# Nanobody mutations against a UPF0236 family transposase-like protein

The target is a UPF0236 family transposase-like protein from the Terrabacteria group.

Target sequence: MDSIVTDLVEVMKKETNFLARERAMMIFFTQLIATITQLAFQTLDEEICAQCKKEGFRVDRKSERTITFLFGPVTYVRRRMKNQANDIRYPLDEFLGIRKGLRYSSLVLRNAAQLGSNMVYRHVSQAIVCLTSWQMSHQNVQQLVVKTGE

Starting nanobody, numbered sequentially along its chain: QVQLVESGGGLVQAGGSLRLSCAASRRTFLINVMAWFRQAPGKEREFVAKIFLSEDYPTYGDSVKGRFTISRDNAEYLVYLQMDSLKPEDTAVYYCAAAFPNGGGTDESDYDYWGQGTQVTVSS

Structure prediction before any mutation:
């Protein structure tokens, strides 16, 4: 009991401006979400990869990845799985719907594309900066909208 | 508010071993990565090793691979650096560092908390 509340109170006390205080609280909760999510992903990765082993795959190595979800960025470690035919899988990423080579969750991609169908990409970028704890450049918005294209 | 405390530094003969320890002055669940850096006189601070506190995934700098081992005590939020086969060029001040979940790469700017450092001296 508890250091989370104590740490949050300290964050709130450091800010004398109520707008800055709310933003600082949002950042604190984003860090908390990232920590809890990483722990959950570790447990989930172990469970999913155990099932993948029954299908003839073995752990090849672990690797680090950072993905920005709607609720913010999460850095996690997950298993790369390989079978005798040299097929490569990342079972956790598959379960989460994370596409190879992208830095954003499928929900972020879908939401960015939806916004991009209704507004100029610079405005989508501005909305993200205003409404989340993270950012996306208008060039990245453009690329993601094209890739997810309607 | 959070301070990292290193221990275990000292003088050792070349070929010998030392184990460094790092603990937070108070626990916070928001620290996710802990690392060791070192700085020899007149040189820039160099990445040595890092480990996630939630996952057994160590990463090592090229100059220490195979000789140093980073490990953690999950229950205590302690991190250790076992240094074997020490060489005179390993002589440096060793710093413990810690990062929130979105930090913790191999660059010193990725880290949010730093210890005061502990001297390691390897004599020939």
């Amino acid at each position: 009991m508890d250091s989370i509340v104590t740490d949050l109170v300290e964050v709130m006390k450091k800010e004398t401006n109520f707008l800055a205080r709310e933003r600082a609280m949002m950042i604190f909760f984003t860090q908390l979400i990232a920590t809890i999510t990483q722990l959950a992903f570790q447990t989930l990765d172990e469970e999913i990869c155990a099932q993948c082993k029954k299908e003839g795959f073995r752990v090849d190595r672990k690797s680090e990845r950072t993905i920005t979800f709607l609720f913010g960025p999460v850095t996690y470690v997950r298993r790369r799985m390989k079978n005798q035919a040299n097929d490569i899988r990342y079972p956790l990423d598959e379960f989460l719907g994370i596409r190879k080579g992208l830095r954003y969750s499928s929900l972020v991609l879908r939401n960015a594309a939806q916004l991009g169908s209704n507004m100029v990409y610079r405005h989508v970028s501005q909305a993200i900066v205003c409404l989340t704890s993270w950012q996306m450049s208008h060039q990245n918005v453009q690329q993601l909208v094209v890739k997810t294209g309607e | 508010q959070v301070q990292l405390v290193e221990s275990g530094g000292g003088l050792v003969q070349a070929g010998g071993s030392l184990r460094l320890s790092c603990a937070a002055s108070r626990r916070t669940f928001l620290i996710n990565v802990m690392a060791w850096f070192r700085q020899a006189p007149g040189k820039e601070r160099e990445f040595v090793a890092k480990i996630f506190l939630s996952e057994d995934y160590p990463t090592y700098g090229d100059s220490v691979k195979g000789r140093f081992t980073i490990s953690r005590d999950n229950a205590e939020y302690l991190v250790y650096l076992q240094m074997d086969s020490l060489k005179p060029e390993d002589t440096a001040v060793y710093y413990c560092a810690a990062a929130f979940p979105n930090g913790g790469g191999t660059d010193e700017s990725d880290y949010d908390y730093w210890g005061q450092g502990t001297q390691v001296t390897v004599s020939s």

Every structure here, and every gain, loss or lack of change in binding, is estimated by computation rather than measured.

## Y57E and N102L

What happens with glutamate in CDR2 and leucine in CDR3? The pair is predicted to weaken binding. Binder Y57 lies across target K62, S63, E64 and V77, while binder N102 meets target P73. Glutamate removes the ring and may repel target E64, though the mutant cannot be placed reliably. The starting nanobody remains the working design.

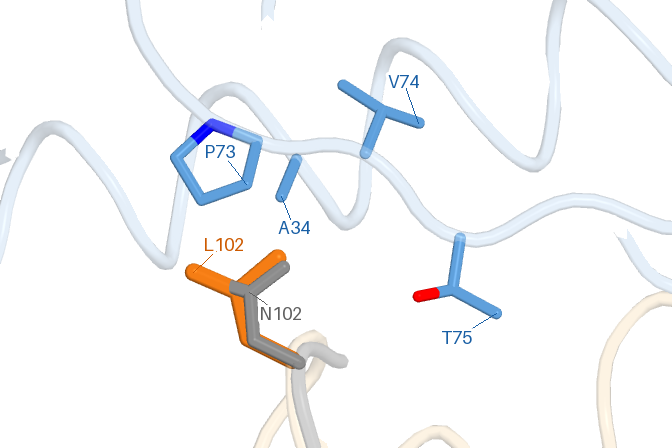
N102L overlaid on the starting pose near target A34, P73 and T75, with the old side chain gray, the new one orange and target residues blue. In every panel, a dashed line is a polar contact in that particular model; the text goes by what most predictions agree on, which may be fewer bonds.

## N32T, F52N and N102T

How does a small polar replacement in each CDR fare? Predicted binding weakens, and the mutations are dropped. Binder N32 hydrogen-bonds to target Q38, and binder F52 covers target E64, T75 and V77. Asparagine probably covers that surface less well, but without a dependable pose, the effects there and at target P73 are unclear.

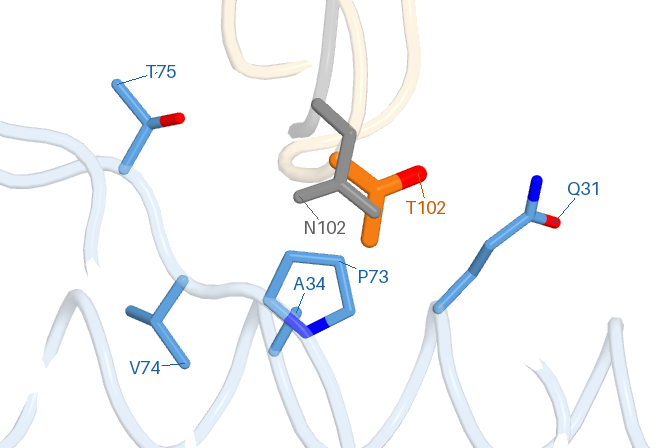
N102T beside target A34, P73, V74 and T75.

## F29I, L30H and D56Q

Does reshaping CDR1 while neutralizing a CDR2 charge help? This design is predicted to weaken binding and is set aside. Binder F29 rests against target I4, L32 and T35, and binder L30 against target F28, Q31 and L32. Binder D56 only grazes target K62. The new pose is uncertain, but polar histidine may suit the largely hydrophobic helical patch poorly.

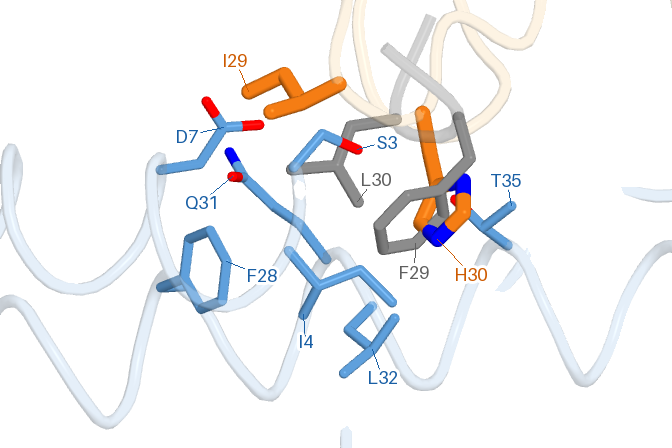
F29I and L30H overlaid on the starting pose near target I4, F28, L32 and T35.

## F29S, K50H and F100N

What if two phenylalanines turn polar and a lysine becomes histidine? Weaker binding is predicted, so the working design stands. The mutations remove the F29 ring from its helical patch and the F100 ring from target Q31. Mostly neutral histidine probably also loses binder K50's salt bridge to target E64, although no reliable pose confirms this.

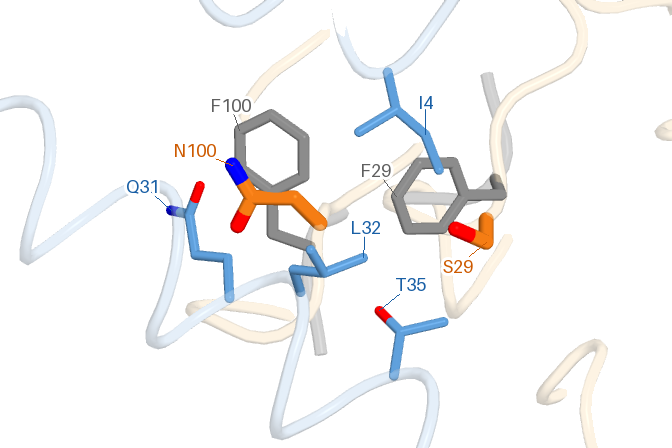
F29S and F100N overlaid on the starting pose near target I4, Q31, L32 and T35.

## T28Y, Y57G and P101A

Can CDR1 gain bulk while the other loops shed it? The combination is predicted to weaken binding and is not kept. Binder T28 hydrogen-bonds to target D7, and binder P101 sits against target A34 and T35. Glycine leaves position 57 no side chain to cover the target strands, a plausible cost, but the new contacts are unresolved.

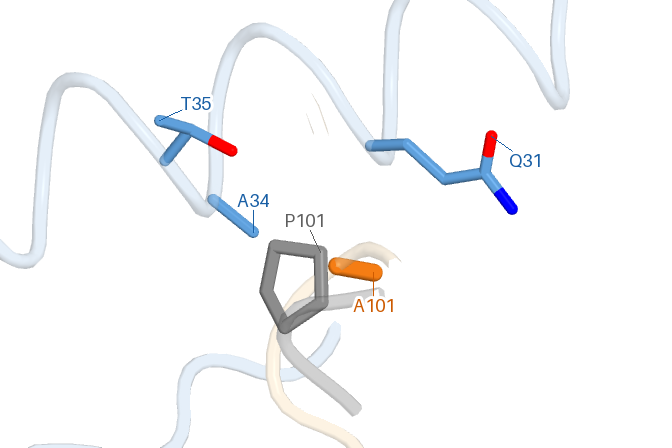
P101A overlaid on the starting pose near target Q31, A34 and T35.

## R26E, S54N and Y57N

What follows from a charge reversal and two new asparagines? Binding is expected to weaken, and nothing carries forward. Glutamate puts a like charge where binder R26 forms a salt bridge with target D7. Binder S54 hydrogen-bonds to target Q38 and, through its backbone, Q42. The mutant's placement is uncertain, so repulsion and loss of the Y57 ring are only possible causes.

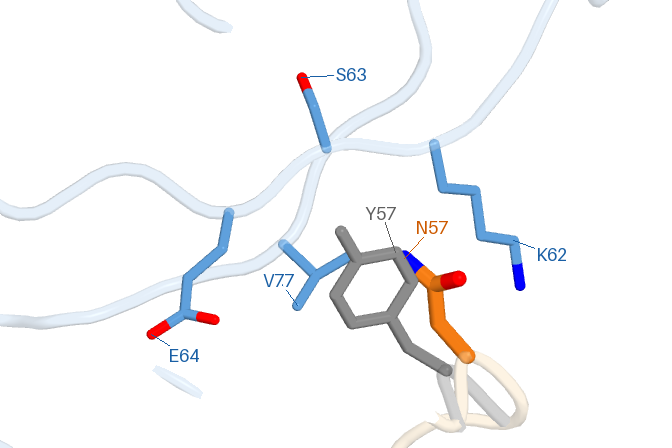
Y57N overlaid on the starting pose near target K62, S63, E64 and V77.

## L30M, F52Y and Y57R

Do two conservative mutations combine well with an arginine? Together they are predicted to weaken binding and are discarded. Binder M30 stays hydrophobic and Y52 stays aromatic, whereas R57 trades a ring for a flexible positive chain near target K62. That looks the likeliest cost, though there is no trustworthy pose to check.

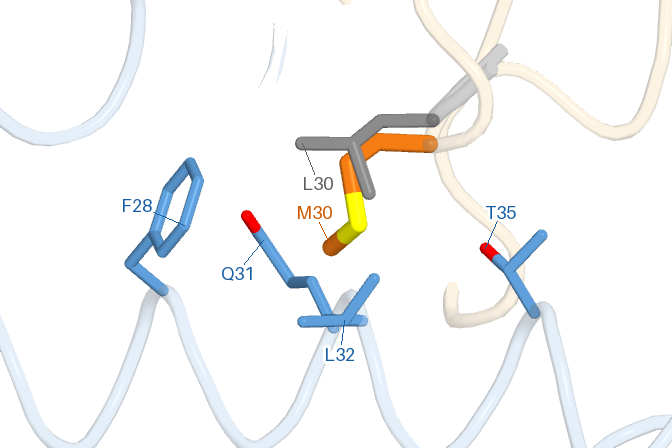
L30M overlaid on the starting pose near target F28, Q31, L32 and T35.

## R26Y, F29P and N102V

How do tyrosine and proline in CDR1 perform with valine in CDR3? Modelled binding weakens, leaving the working design unchanged. Binder position 26 loses the charge that pairs with target D7, and proline removes the F29 ring and may bend the loop. The pose is too uncertain to show how valine meets target P73.

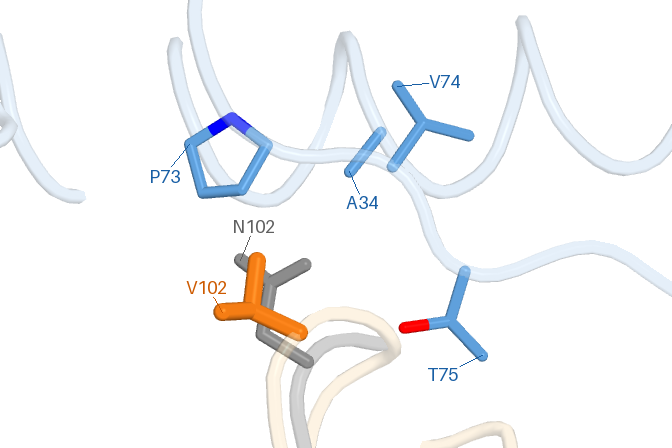
N102V beside target A34, P73, V74 and T75.

## N32S, P101E and N102I

What comes of shortening position 32 and changing two CDR3 neighbors? The prediction is weaker binding, so these are left behind. Glutamate brings a charge to where binder P101 meets uncharged target A34 and T35, which may be costly to bury. Without a settled pose, the effects at target Q38 and P73 remain unknown.

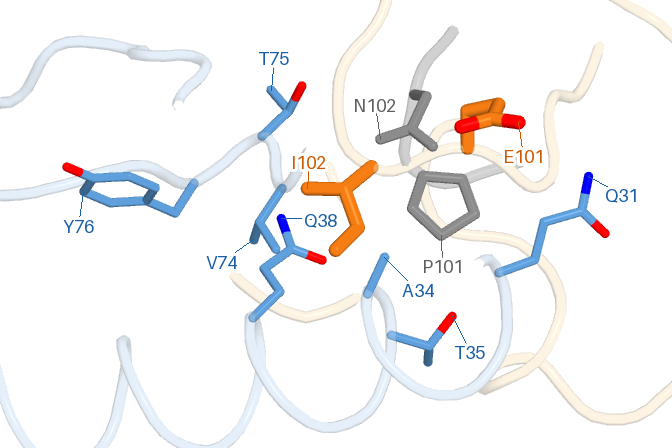
P101E and N102I overlaid on the starting pose near target A34, T35, Q38 and T75.

## F52Y and S54R

Is there room for two larger CDR2 side chains? This pair is predicted to strengthen binding and enters the working design. Binder Y52 keeps a ring against target E64 and V77, exchanges contact with T75 for Q38, and adds a hydrogen bond to E64. Binder R54 gives up serine's hydrogen bond to target Q38 but reaches L39 and retains the backbone bond to Q42.

The added hydroxyl and arginine's long aliphatic stem could each help. F52Y also appeared with L30M and Y57R, so a group's outcome is no verdict on each member.

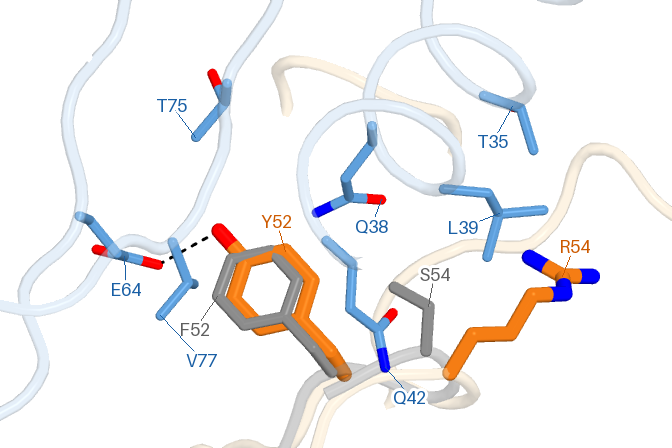
F52Y and S54R among target Q38, L39, Q42, E64 and V77.

## N32S, Y57F and P101A

What does trimming a side chain in each loop do? Predicted binding strengthens, and all three mutations are kept. Binder S32 preserves the hydrogen bond to target Q38, and binder F57 covers the same residues as tyrosine did. Binder A101 keeps target A34, trades Q31 for T35 and Q38, and forms a backbone-to-backbone hydrogen bond with T75. Unlike proline, alanine has a backbone NH to donate, which may explain that bond.

Elsewhere, binder L30 gains a backbone hydrogen bond to target T35. Binder Y52 and E55 lose packing against target E64 and Q42 respectively, and binder N102 loses a hydrogen bond to the backbone of target P73.

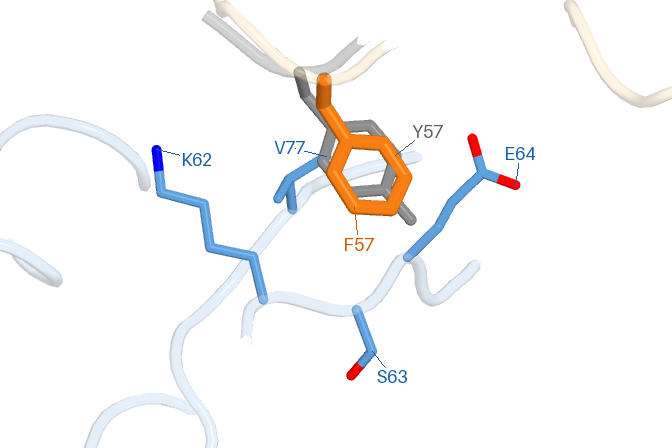
Y57F beside target K62, S63, E64 and V77.

## K50R, R54Q and D56F

How does CDR2 respond to rearranged charges and another ring? This design is predicted to weaken binding greatly and is rejected. Arginine may fit target E64 less well than binder K50 does, glutamine may lose binder R54's contact with target L39, and phenylalanine adds bulk near target K62. With no reliable pose, the size of the drop is unexplained.

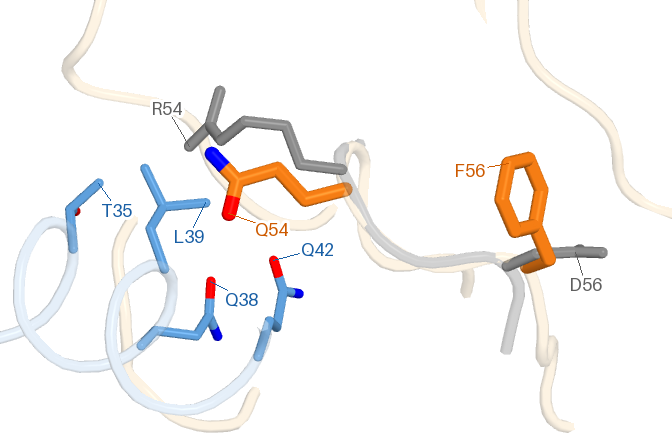
R54Q and D56F overlaid on the working design's pose near target Q38, L39 and Q42.

## E55Q, F57I and G103T

What about removing an acid and adding two branched side chains? Much weaker binding is predicted, and the working design stays. Binder Q55 still hydrogen-bonds to target Q42 but loses the K62 salt bridge and V77 contact. Binder I57 touches only target V77, leaving K62 through E64 uncovered. The hydrogen bonds from binder S32 and R54 to target Q38 and Q42 also disappear. These losses apparently outweigh a new backbone hydrogen bond from binder T103 to target T75.

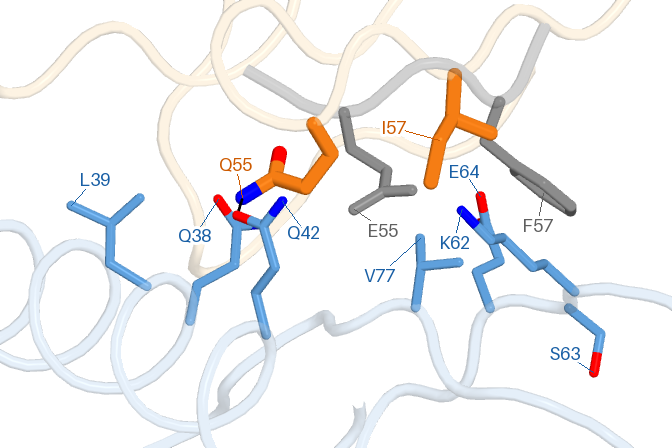
E55Q and F57I near target Q42, K62, S63, E64 and V77.

## R26V, L30I and F57L

Do aliphatic replacements suit these positions? They are predicted to weaken binding and are not adopted. Binder V26 loses salt bridges to target D7 and E10, although binder R27 takes them over and binder T28 reaches target I4. Binder I30 merely brushes target T35 and L39, losing leucine's packing and backbone bond, while binder F29 loses target T35, I36 and L39. Binder L57 no longer reaches target E64. Shape seems to matter as well as hydrophobicity.

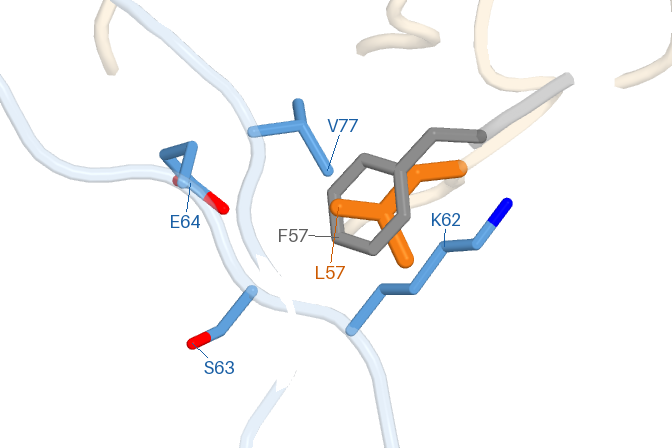
F57L beside target K62, S63, E64 and V77.

## T28S, G103S and G104R

What if two CDR3 glycines gain side chains while position 28 shrinks? Binding is predicted to strengthen, making this the working design. Binder S103 forms a backbone hydrogen bond to target T75, which glycine only skimmed, and binder R104 reaches target T66 from a position that had no steady contact. Position 28 remains marginal at target D7.

Binder E55 regains packing on target Q42, while binder F29 and A101 lose target I36 and T35 respectively. Wider contact with the strands plausibly explains the gain, but no mutation is isolated.

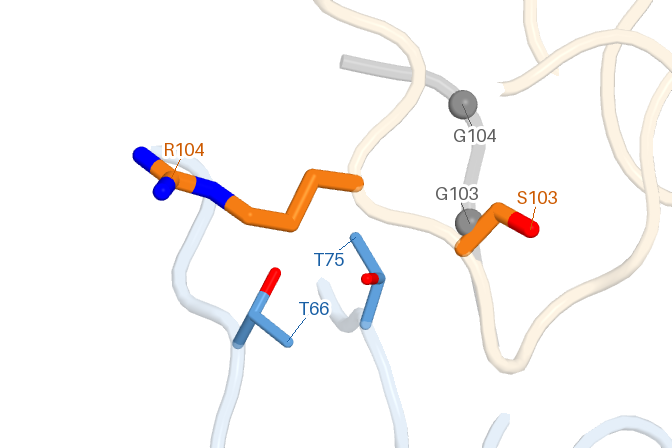
G103S and G104R beside target T66 and T75.

## S109G and D112Y

Do mutations farther along CDR3 matter? Predicted binding is essentially unchanged, and neither is kept. Binder position 109 has no steady target contact before or after, and binder Y112 only just reaches target Q31. Binder F29 regains target I36, perhaps offsetting the loss of binder S32's bond to target Q38 and binder E55's packing on target Q42.

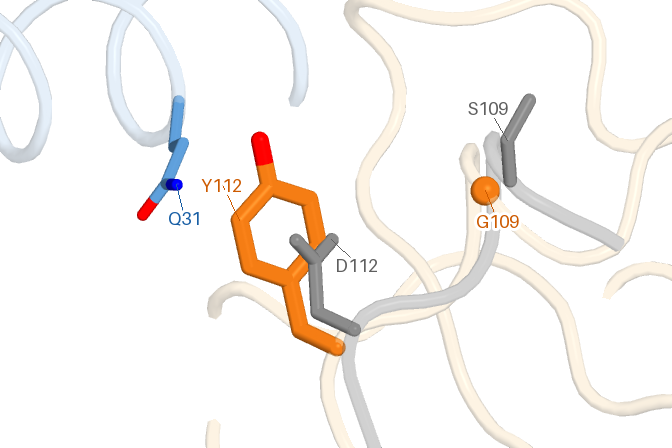
S109G and D112Y shown with target Q31.

## R54N and F57Y

How does asparagine at 54 pair with a return to tyrosine at 57? The two are predicted to weaken binding, so the working design holds. Binder N54 still touches target L39 but loses the backbone bond to Q42, and binder R104 leaves target T66. Binder Y57 keeps phenylalanine's contacts, which points toward position 54 without proving it responsible.

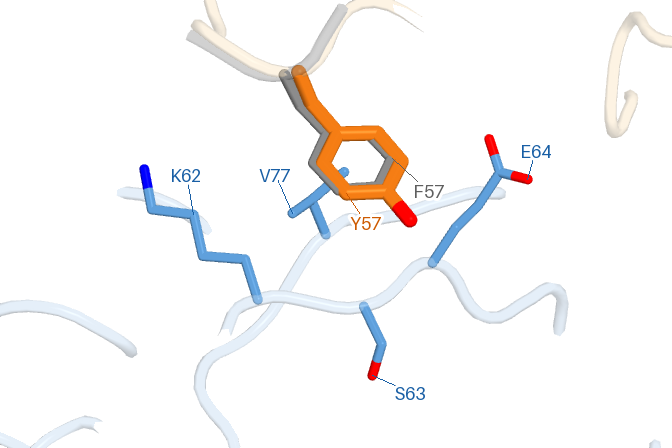
F57Y beside target K62, S63, E64 and V77.

## What this target wants from a binder

The best design carries T28S, N32S, F52Y, S54R, Y57F, P101A, G103S and G104R. It is predicted to bind far more strongly than the start, with moderate confidence in its modelled interface.

Final sequence: QVQLVESGGGLVQAGGSLRLSCAASRRSFLISVMAWFRQAPGKEREFVAKIYLREDFPTYGDSVKGRFTISRDNAEYLVYLQMDSLKPEDTAVYYCAAAFANSRGTDESDYDYWGQGTQVTVSS

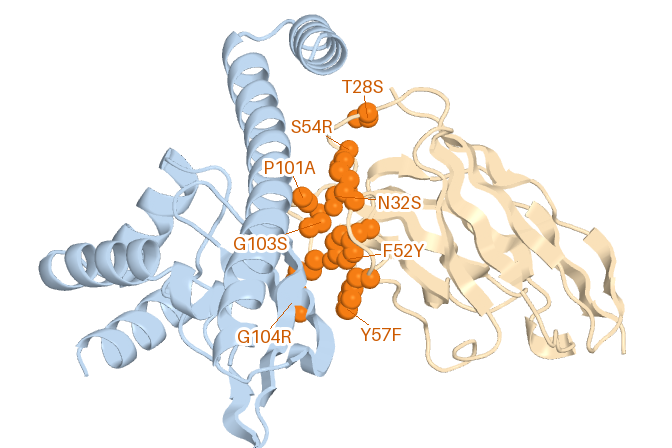
The final complex, with the target pale blue, the binder pale orange and side chains that differ from the start as orange spheres.

Against the target's helices, the predictions favor hydrophobic binder F29 and L30 on the patch around target L32, and aromatic F100 against target Q31. They also favor small, polar S32 at target Q38 and long R54 at target L39 and Q42.

Against the strands, they favor binder K50 and Y52 as polar partners for target E64, acidic E55 for target K62, and an aromatic ring at 57 spanning target K62 through E64 and V77. In the binder's CDR3, small A101 and S103 make backbone bonds to target T75, while N102 and R104 meet target P73 and T66 respectively.

The predictions disfavor designs that remove the rings at binder positions 29, 52, 57 or 100, replace L30 or K50, neutralize E55, or put an acid at 101. Because every design combines mutations, these preferences remain inferences about the individual positions.